User: How can an antibody grip a protein surface where greasy side chains, opposite charges and exposed strand backbone lie side by side? The target is chloroplast translation initiation factor IF-1.

Target sequence: MKMEKRQNMIELEGLVIEAHPAGFFRVLLDNKKTVLAYISGNIRQNSIRILVGDRVKIELHVCDLTKGRIIHRFRKS

Starting antibody Fv: VH: QVQLQESGPGLVKPSQTLSLTCSFSGFSLSNSKNSVGWIRQPSGKGLEWLAHIYYKDIKVYNPSLKSRLTISKDTSKNQVSLKITSVTAADTAVYFCARQLATYSILDSWGQGTLVTVSS VL: DIQMTQSTSSLSASVGDRVTITCRASQSIGNMLNWYQQKPGKAVKLLIYWASNLQSGVPSRFSGSGSGTDYTLTISSLQQEDFATYFCQQTQDYPRTFGQGTKLEIK

Predicted structure:
């Protein structure tokens, strides 16, 4: 009865340029589009702090490329 | 104390380039938490966002005007500039600059605005 | 683009009245909505951010509520100085867009 929940998801990388409450961020993707992204449960569970200037990986649904989920923070030094 | 002030030519002839400067104090665009945007308001009408510039020289333009707009900054002078090419009477408006904080994307401080009239 | 609609362009009320101004987004904006006050000859002031948070220095008679596509600004007891135009703004996406404004006039 209950069928599809999982759809076409893609992962893109970008730079955090705005921070919003409740774990929401604006990310400039490498394709130069901006998206509004929220932190994933794994990010929150591991107490990973996302700051403006961080490089992140975003999971997006192909049907709505204006919103995404931050699933990874890349470490740079 | 955060303050912003717009300056512009007052009067511009059609087809010319409109140049505006936002001078501000109390914050710096070298701080990643600050950005500056331009908003305009024709007489008796609503607000229209034009462009925005962030600390890394990242620029976002209103797509309806993108081909005519250029935003730039001079971080050492605490200034942001906007140019609008090929102006018409439709560009007559009060032009505001405002600081956007990265937290909540709020325009928490606005200049008082400067009137630009496009007339022959 | 996300369109913001303030269905009432002008509203008349008396000092002491409870006033409600509405704003509707063309899609859900996840509480990423700010309210601004504009008075002639003065800088625009932020009143409410993230739909319901009161900006520092704004009187407590102002409040915001709503979710999804429908948002309201409420003035619980209108004062003489509240004569102004009120704009909503979404911050979910670029271009940033504002409602058309609601002009609040004192009877």
């Amino acid at each position: 009865m209950k069928m599809e929940k999982r759809q076409n998801m893609i992962e893109l990388e970008g730079l955090v340029i705005e921070a919003h409450p409740a774990g929401f961020f604006r990310v400039l993707l490498d394709n130069k589009k901006t998206v509004l992204a929220y932190i994933s449960g794994n990010i929150r569970q591991n107490s990973i702090r996302i700051l403006v200037g961080d490089r992140v990986k975003i999971e997006l649904h192909v049907c709505d490329l204006t919103k995404g989920r931050i699933i990874h923070r890349f470490r740079k030094s | 104390q955060v303050q912003l002030q717009e300056s512009g030519p007052g009067l511009v002839k059609p087809s010319q380039t409109l140049s505006l400067t936002c001078s501000f104090s109390g914050f710096s665009l070298s701080n990643s938490k600050n950005s500056v945007g331009w908003i305009r308001q024709p007489s008796g009408k609503g607000l229209e966002w034009l462009a925005h510039i962030y600390y890394k020289d990242i620029k976002v333009y209103n797509p309806s005007l993108k081909s005519r707009l250029t935003i730039s900054k001079d971080t050492s002078k605490n200034q942001v500039s906007l140019k609008i090419t090929s102006v018409t009477a439709a560009d007559t408006a009060v032009y505001f600059c405002a600081r956007q904080l990265a937290t909540y994307s709020i325009l928490d401080s606005w200049g008082q605005g400067t009137l630009v009239t496009v007339s022959s | 683009d996300i369109q913001m609609t303030q269905s009432t362009s002008s509203l008349s009320a008396s000092v002491g009245d409870r006033v409600t101004i509405t704003c509707r987004a063309s899609q859900s904006i996840g509480n990423m909505l700010n309210w601004y006050q504009q008075k002639p000859g003065k800088a625009v002031k932020l009143l409410i951010y993230w739909a319901s948070n009161l900006q520092s220095g704004v009187p407590s008679r102002f409040s915001g509520s709503g979710s999804g596509t429908d948002y309201t600004l409420t003035i619980s007891s209108l004062q003489q100085e509240d004569f102004a135009t009120y704009f909503c703004q979404q911050t979910q996406d670029y271009p940033r867009t504002f409602g058309q404004g609601t002009k609040l006039e004192i009877k």

Model: In general, it has to cover the greasy parts while giving buried polar groups partners to replace the water they lose. Every structure and outcome here is a computed prediction, and none is an assay measurement. Numbering runs sequentially along each chain, and antibody residues are marked VH or VL.

User: What does VH p.Ala102Asn do in CDR-H3?

Model: Predicted affinity increases greatly. The starting design has no dependable placement on the target, whereas VH Asn102 now rests against target Glu18 and hydrogen-bonds through its backbone to target His20. A polar side chain may suit these polar surroundings. This variant becomes the reference, the best design so far, on which the next step builds.

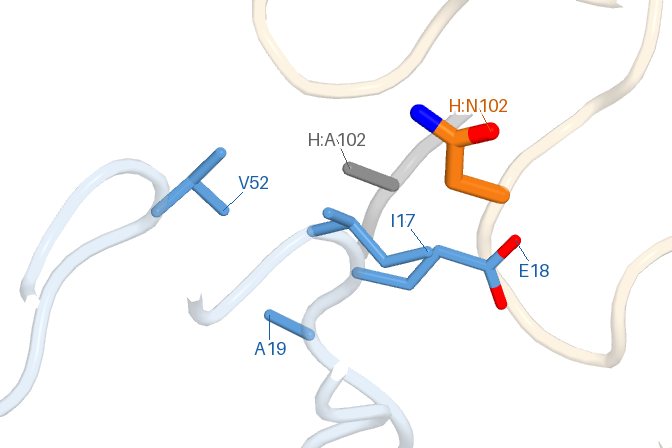
VH p.Ala102Asn is shown near target Glu18 and Ala19, with the old side chain gray, the new one orange and target residues blue. These views use one predicted model apiece and draw its polar contacts as dashes; a bond that most other predictions lack is treated as absent in the text.

User: And VH p.Tyr55Trp in CDR-H2?

Model: Predicted affinity is about the same, so the reference stands. Tyrosine touches target Val52, while the larger indole also reaches target Leu15, Ile17 and Gly53. However, the antibody shifts and VH Asn102 loses its contacts with target Glu18 and His20, which may offset the gain.

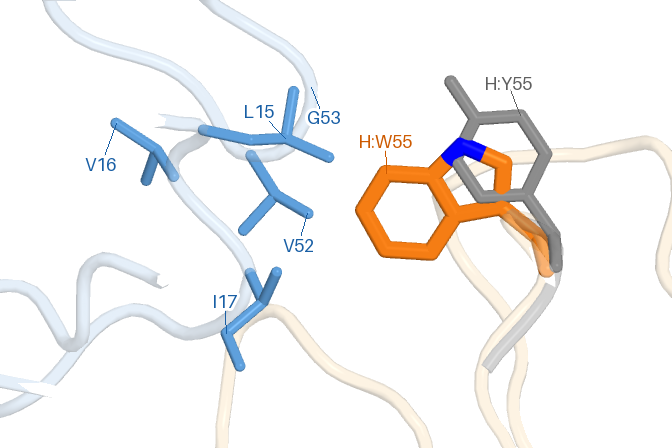
VH p.Tyr55Trp appears beside target Leu15, Ile17, Val52 and Gly53, with the old binder laid onto the new pose.

User: What about VH p.Ser105His in CDR-H3?

Model: By the model, this variant is far less likely to bind, and it is dropped. Serine hydrogen-bonds to target Glu18 and Arg26; with histidine, no reliable arrangement of the complex emerges. The ring is probably too bulky for that space.

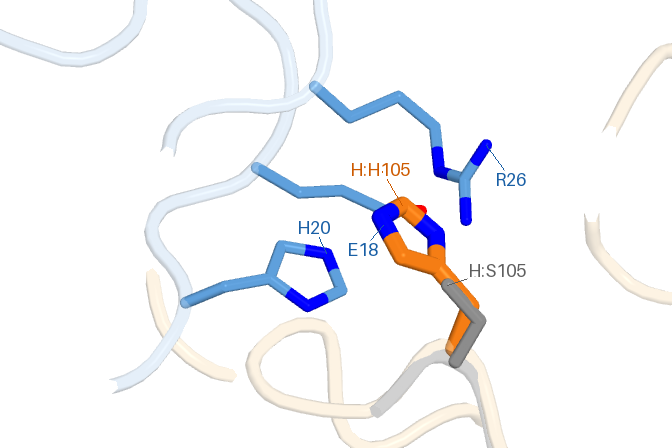
VH p.Ser105His is laid onto the earlier design's pose, near target Glu18, His20 and Arg26.

User: How does VL p.Tyr94Phe in CDR-L3 compare?

Model: It leaves predicted affinity essentially unchanged and is not kept. Either ring lies against target Thr34, so the hydroxyl seems dispensable in this pose.

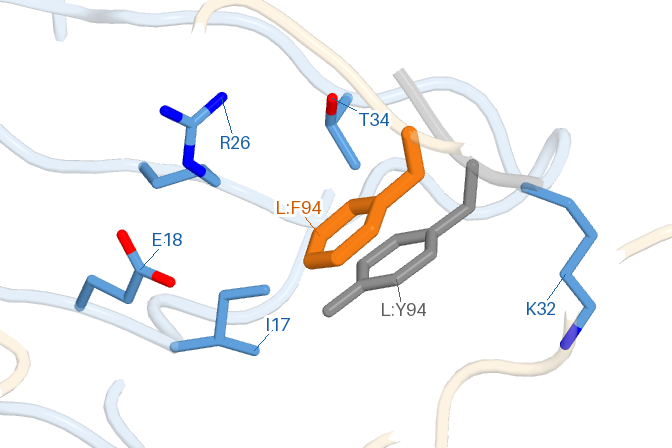
VL p.Tyr94Phe is drawn with target Glu18, Arg26 and Thr34.

User: What happens with VL p.Gln92Leu in the same loop?

Model: Predicted affinity increases, making this the new reference. The backbone hydrogen bond to target Arg26 persists, while glutamine's contact with target Thr66 disappears. The antibody shifts: VH Asn102 pairs backbone to backbone with target Ala19, VH Tyr55 moves from target Val52 to Leu15, and VH Ile58 from target Ile17 to Leu28. Leucine adds no packing itself, so the benefit may come from this repositioning.

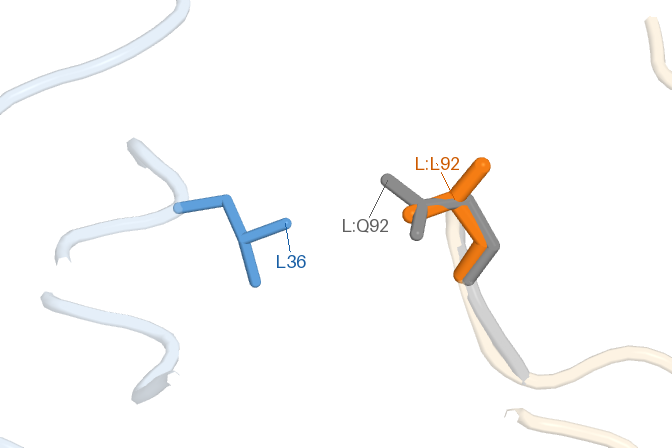
VL p.Gln92Leu is shown near target Leu36, with the old binder laid onto the new pose.

User: Suppose the next step is VH p.Ser105Lys.

Model: There is a large decrease in predicted affinity, so serine stays. In the reference it hydrogen-bonds to target His20 and the Ala19 backbone. With lysine, the model cannot place the antibody with confidence, perhaps because a long, charged chain does not fit where a small hydroxyl does.

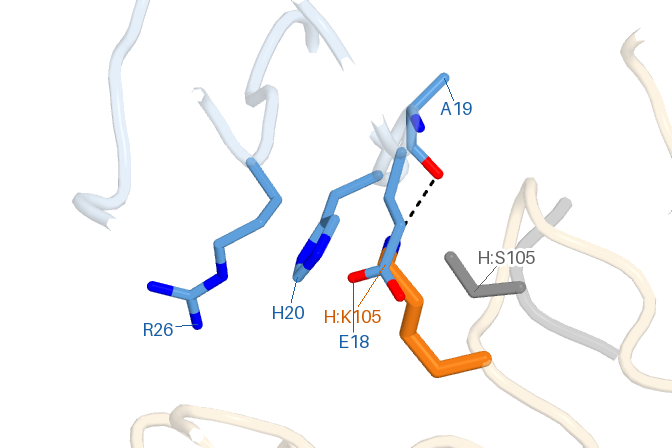
VH p.Ser105Lys appears among target Glu18, Ala19, His20 and Arg26.

User: What about VH p.Tyr55Trp together with VL p.Arg96Lys in CDR-L3?

Model: The pair is more likely to bind, by the model, and both edits enter the reference. Tryptophan extends the contact with target Leu15 across Ile17, Val52 and Gly53, a nonpolar patch suited to a broad ring. Lysine, like arginine, forms a salt bridge with target Glu18 while lying near the positive target Arg26. Elsewhere, VH Ser105 gains a hydrogen bond to target Glu18, and the VL Thr91 backbone gains one to target Arg26. Neither edit earns sole credit, since tryptophan alone was compared only with an earlier reference.

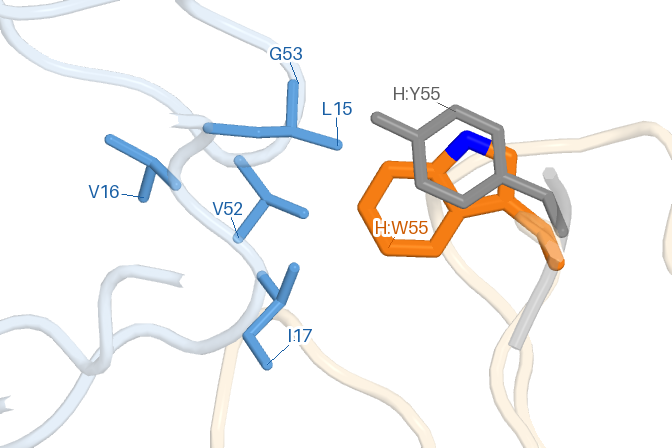
VH p.Tyr55Trp is drawn with target Leu15, Ile17, Val52 and Gly53.

User: And VH p.Ser32Thr in CDR-H1 with VL p.Leu92Gly?

Model: Predicted affinity holds level, and neither edit is kept. Serine and threonine both merely graze target Val52. Glycine preserves the backbone hydrogen bond to target Arg26, suggesting that the leucine side chain itself matters little.

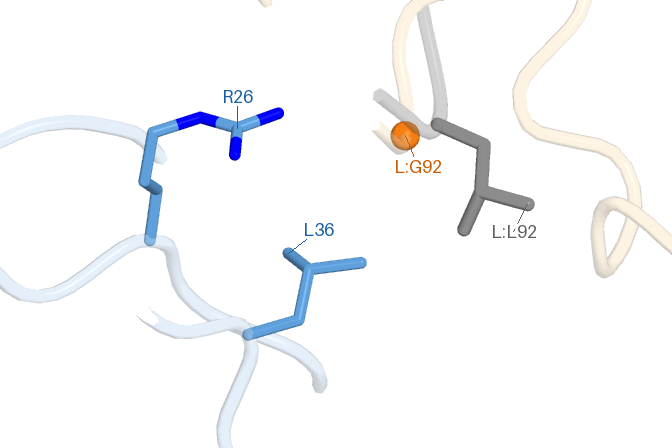
VL p.Leu92Gly is shown beside target Arg26 and Leu36.

User: What if those positions take VH p.Ser32Arg and VL p.Leu92Ile?

Model: The model finds this variant about as likely to bind, so the reference remains. Arginine turns a glancing contact into a hydrogen bond with the target Val52 backbone. Isoleucine keeps the backbone bond to target Arg26 and adds packing against target Leu36. These extra contacts bring no evident benefit.

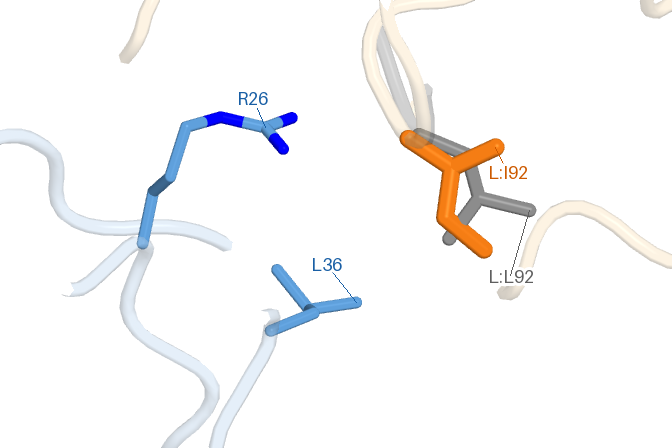
VL p.Leu92Ile appears with target Arg26 and Leu36.

User: How do VH p.Tyr54Pro in CDR-H2 and VH p.Thr103His in CDR-H3 fare together?

Model: Predicted affinity decreases sharply, and both are discarded. Tyrosine lies against target Ile17 and Glu18 and hydrogen-bonds to the latter, whereas proline makes no lasting contact. Histidine touches target Ala19 in place of threonine's partner, target Val52. Losing the tyrosine is a plausible cause, but this step cannot separate the edits.

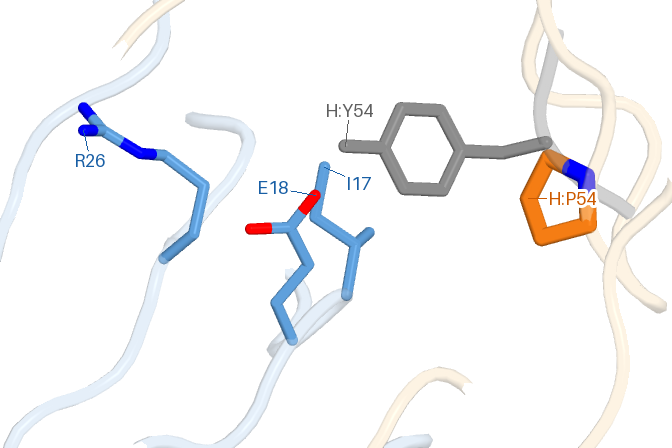
VH p.Tyr54Pro is drawn near target Ile17, Glu18 and Arg26.

User: What does VH p.Tyr104Phe in CDR-H3 do?

Model: It makes no appreciable difference to predicted affinity and is not carried forward. Both rings only brush target Ala19, so the hydroxyl appears to contribute little.

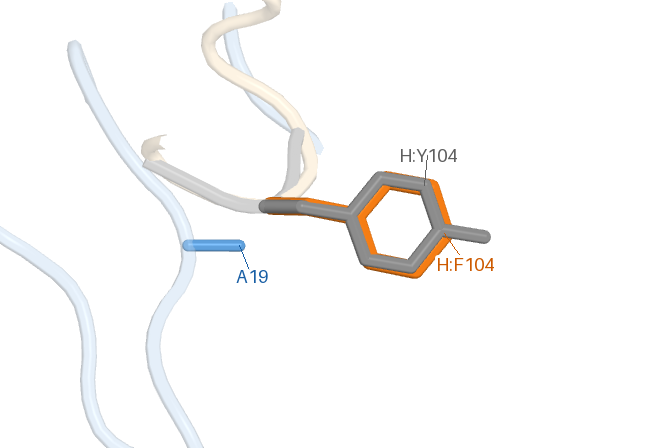
VH p.Tyr104Phe is shown beside target Ala19.

User: And VH p.Tyr54Thr alone?

Model: Binding becomes far less likely, by the model, so tyrosine stays. Threonine maintains neither the packing on target Ile17 and Glu18 nor the hydrogen bond, and VH Trp55 loses touch with target Leu15. A hydroxyl on a short side chain apparently cannot replace the ring's reach and surface, which proline also lacks.

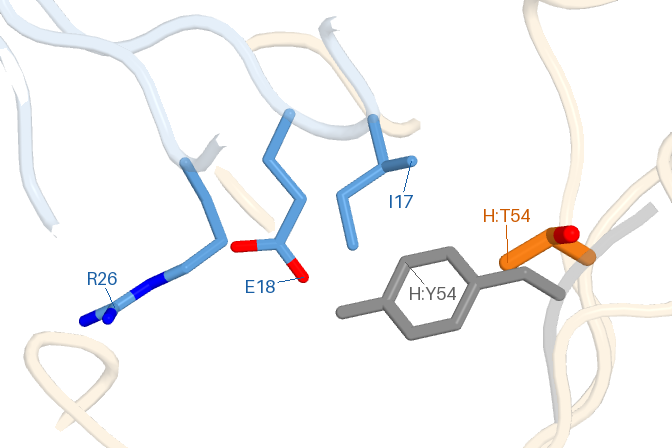
VH p.Tyr54Thr appears with target Ile17, Glu18 and Arg26.

User: What about VL p.Met32Leu in CDR-L1 with VL p.Lys96Tyr?

Model: Predicted affinity decreases, and the reference is retained. Flexible methionine spans target His20, Pro21, Phe24 and Leu36, but branched leucine reaches only His20 and Pro21. Tyrosine trades the salt bridge with target Glu18 for hydrogen bonds to target Glu18 and Arg26. The lost packing, the lost charge or both could be responsible.

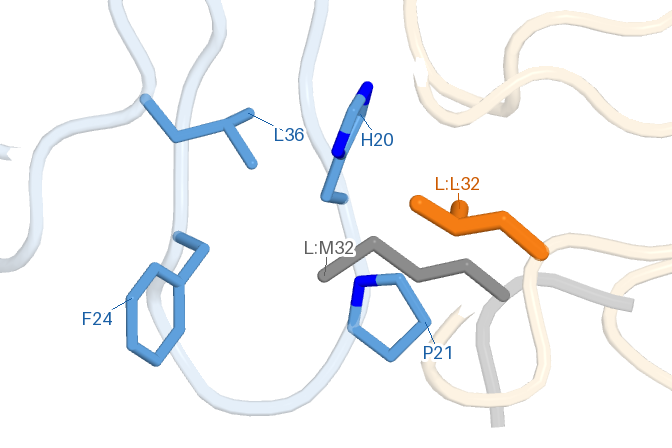
VL p.Met32Leu is drawn with target His20, Pro21, Phe24 and Leu36.

User: How does VL p.Asp93Ile in CDR-L3 turn out?

Model: The model makes it less likely to bind, so aspartate remains. Either residue scarcely meets target Arg26, and direct contacts do not explain the result. VL Met32 does lose its packing on target Pro21 and Phe24, hinting at an indirect effect.

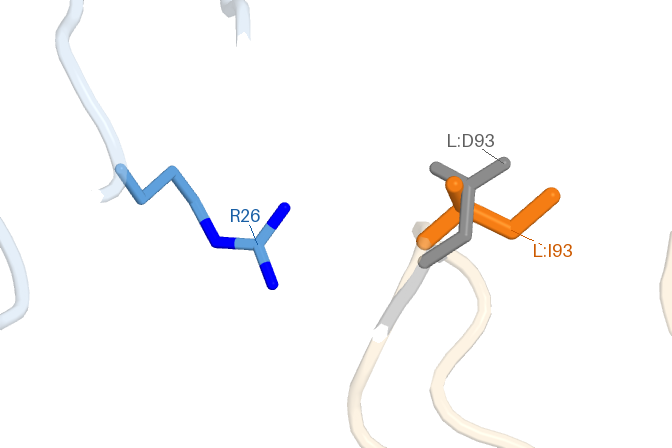
VL p.Asp93Ile is shown near target Arg26.

User: What happens with VH p.Ser105Arg?

Model: Predicted affinity decreases steeply, and the edit is dropped. Serine hydrogen-bonds to target Glu18, His20 and the Ala19 backbone. Arginine keeps the His20 bond and forms a salt bridge with Glu18, but brings its charge close to target Arg26. VL Met32 also loses target Leu36, and VL Trp50 loses target His20. Since histidine and lysine fare poorly too, excess size is the likeliest shared cause.

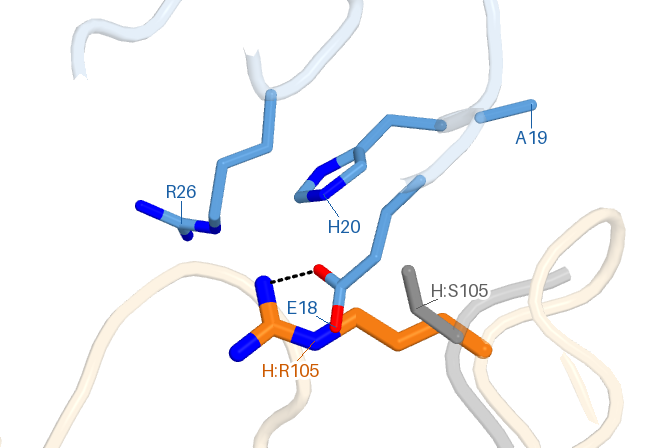
VH p.Ser105Arg appears among target Glu18, Ala19, His20 and Arg26.

User: And VH p.Ser35Ala in CDR-H1?

Model: Predicted affinity stays about level, leaving the reference in place. Neither residue has a consistent target contact. VH Ser105 loses its hydrogen bonds to target Ala19 and His20 without evident cost, so its smallness may matter more than those particular bonds.

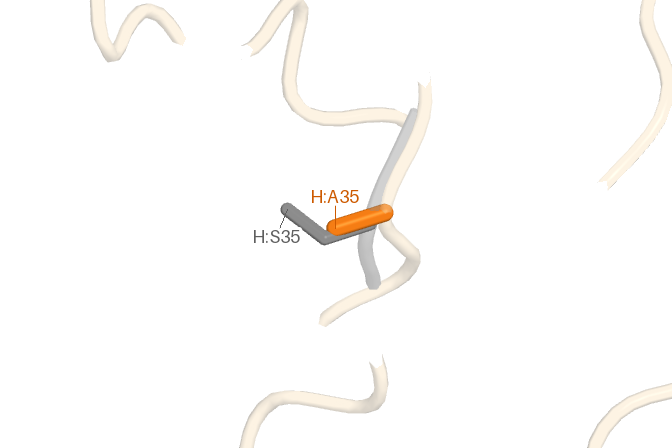
VH p.Ser35Ala is shown with no target residue close enough to draw.

User: Which design ranks highest overall?

Model: The one carrying VH p.Tyr55Trp, VH p.Ala102Asn, VL p.Gln92Leu and VL p.Arg96Lys. By the model, it is far more likely to bind than the start, and its interface is confidently predicted.

Its sequences: VH: QVQLQESGPGLVKPSQTLSLTCSFSGFSLSNSKNSVGWIRQPSGKGLEWLAHIYWKDIKVYNPSLKSRLTISKDTSKNQVSLKITSVTAADTAVYFCARQLNTYSILDSWGQGTLVTVSS VL: DIQMTQSTSSLSASVGDRVTITCRASQSIGNMLNWYQQKPGKAVKLLIYWASNLQSGVPSRFSGSGSGTDYTLTISSLQQEDFATYFCQQTLDYPKTFGQGTKLEIK

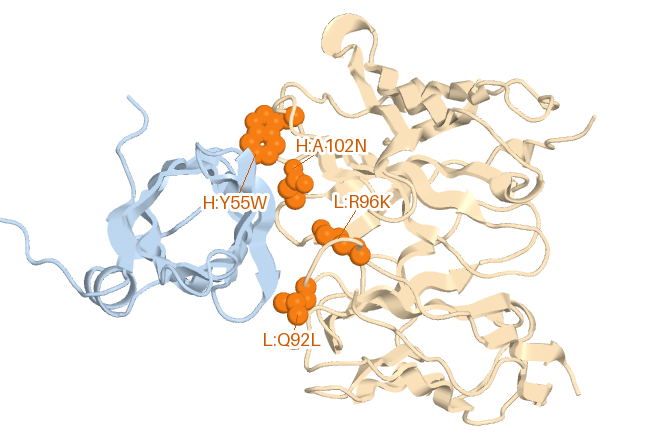
The whole final complex has the target in pale blue and the binder in pale orange, with side chains that differ from the start as orange spheres.

User: So what does this target want from a binder?

Model: The predictions favor a polar center with nonpolar packing on either side. At the center, target Glu18 takes hydrogen bonds from VH Tyr54, VH Gln100, VH Ser105 and VL Tyr94, and a salt bridge from VL Lys96. The clearest preferences are for a long aromatic side chain with a hydroxyl at VH 54, a small serine at VH 105, and asparagine over alanine at VH 102, whose backbone pairs with target Ala19.

On one side, VH Trp55 covers target Leu15, Ile17 and Val52; on the other, flexible VL Met32 covers target Pro21, Phe24 and Leu36. Support for those choices, and for VL Lys96, comes from paired edits. VL 92 holds target Arg26 through its backbone and appears to accept leucine, isoleucine or glycine, while VH 32, VH 35 and VH 104 tolerate the changes tried.

The predictions disfavor bulky or positive side chains at VH 105, even when a salt bridge forms, as well as short replacements for VH Tyr54, isoleucine at VL 93, and leucine at VL 32 combined with tyrosine at VL 96.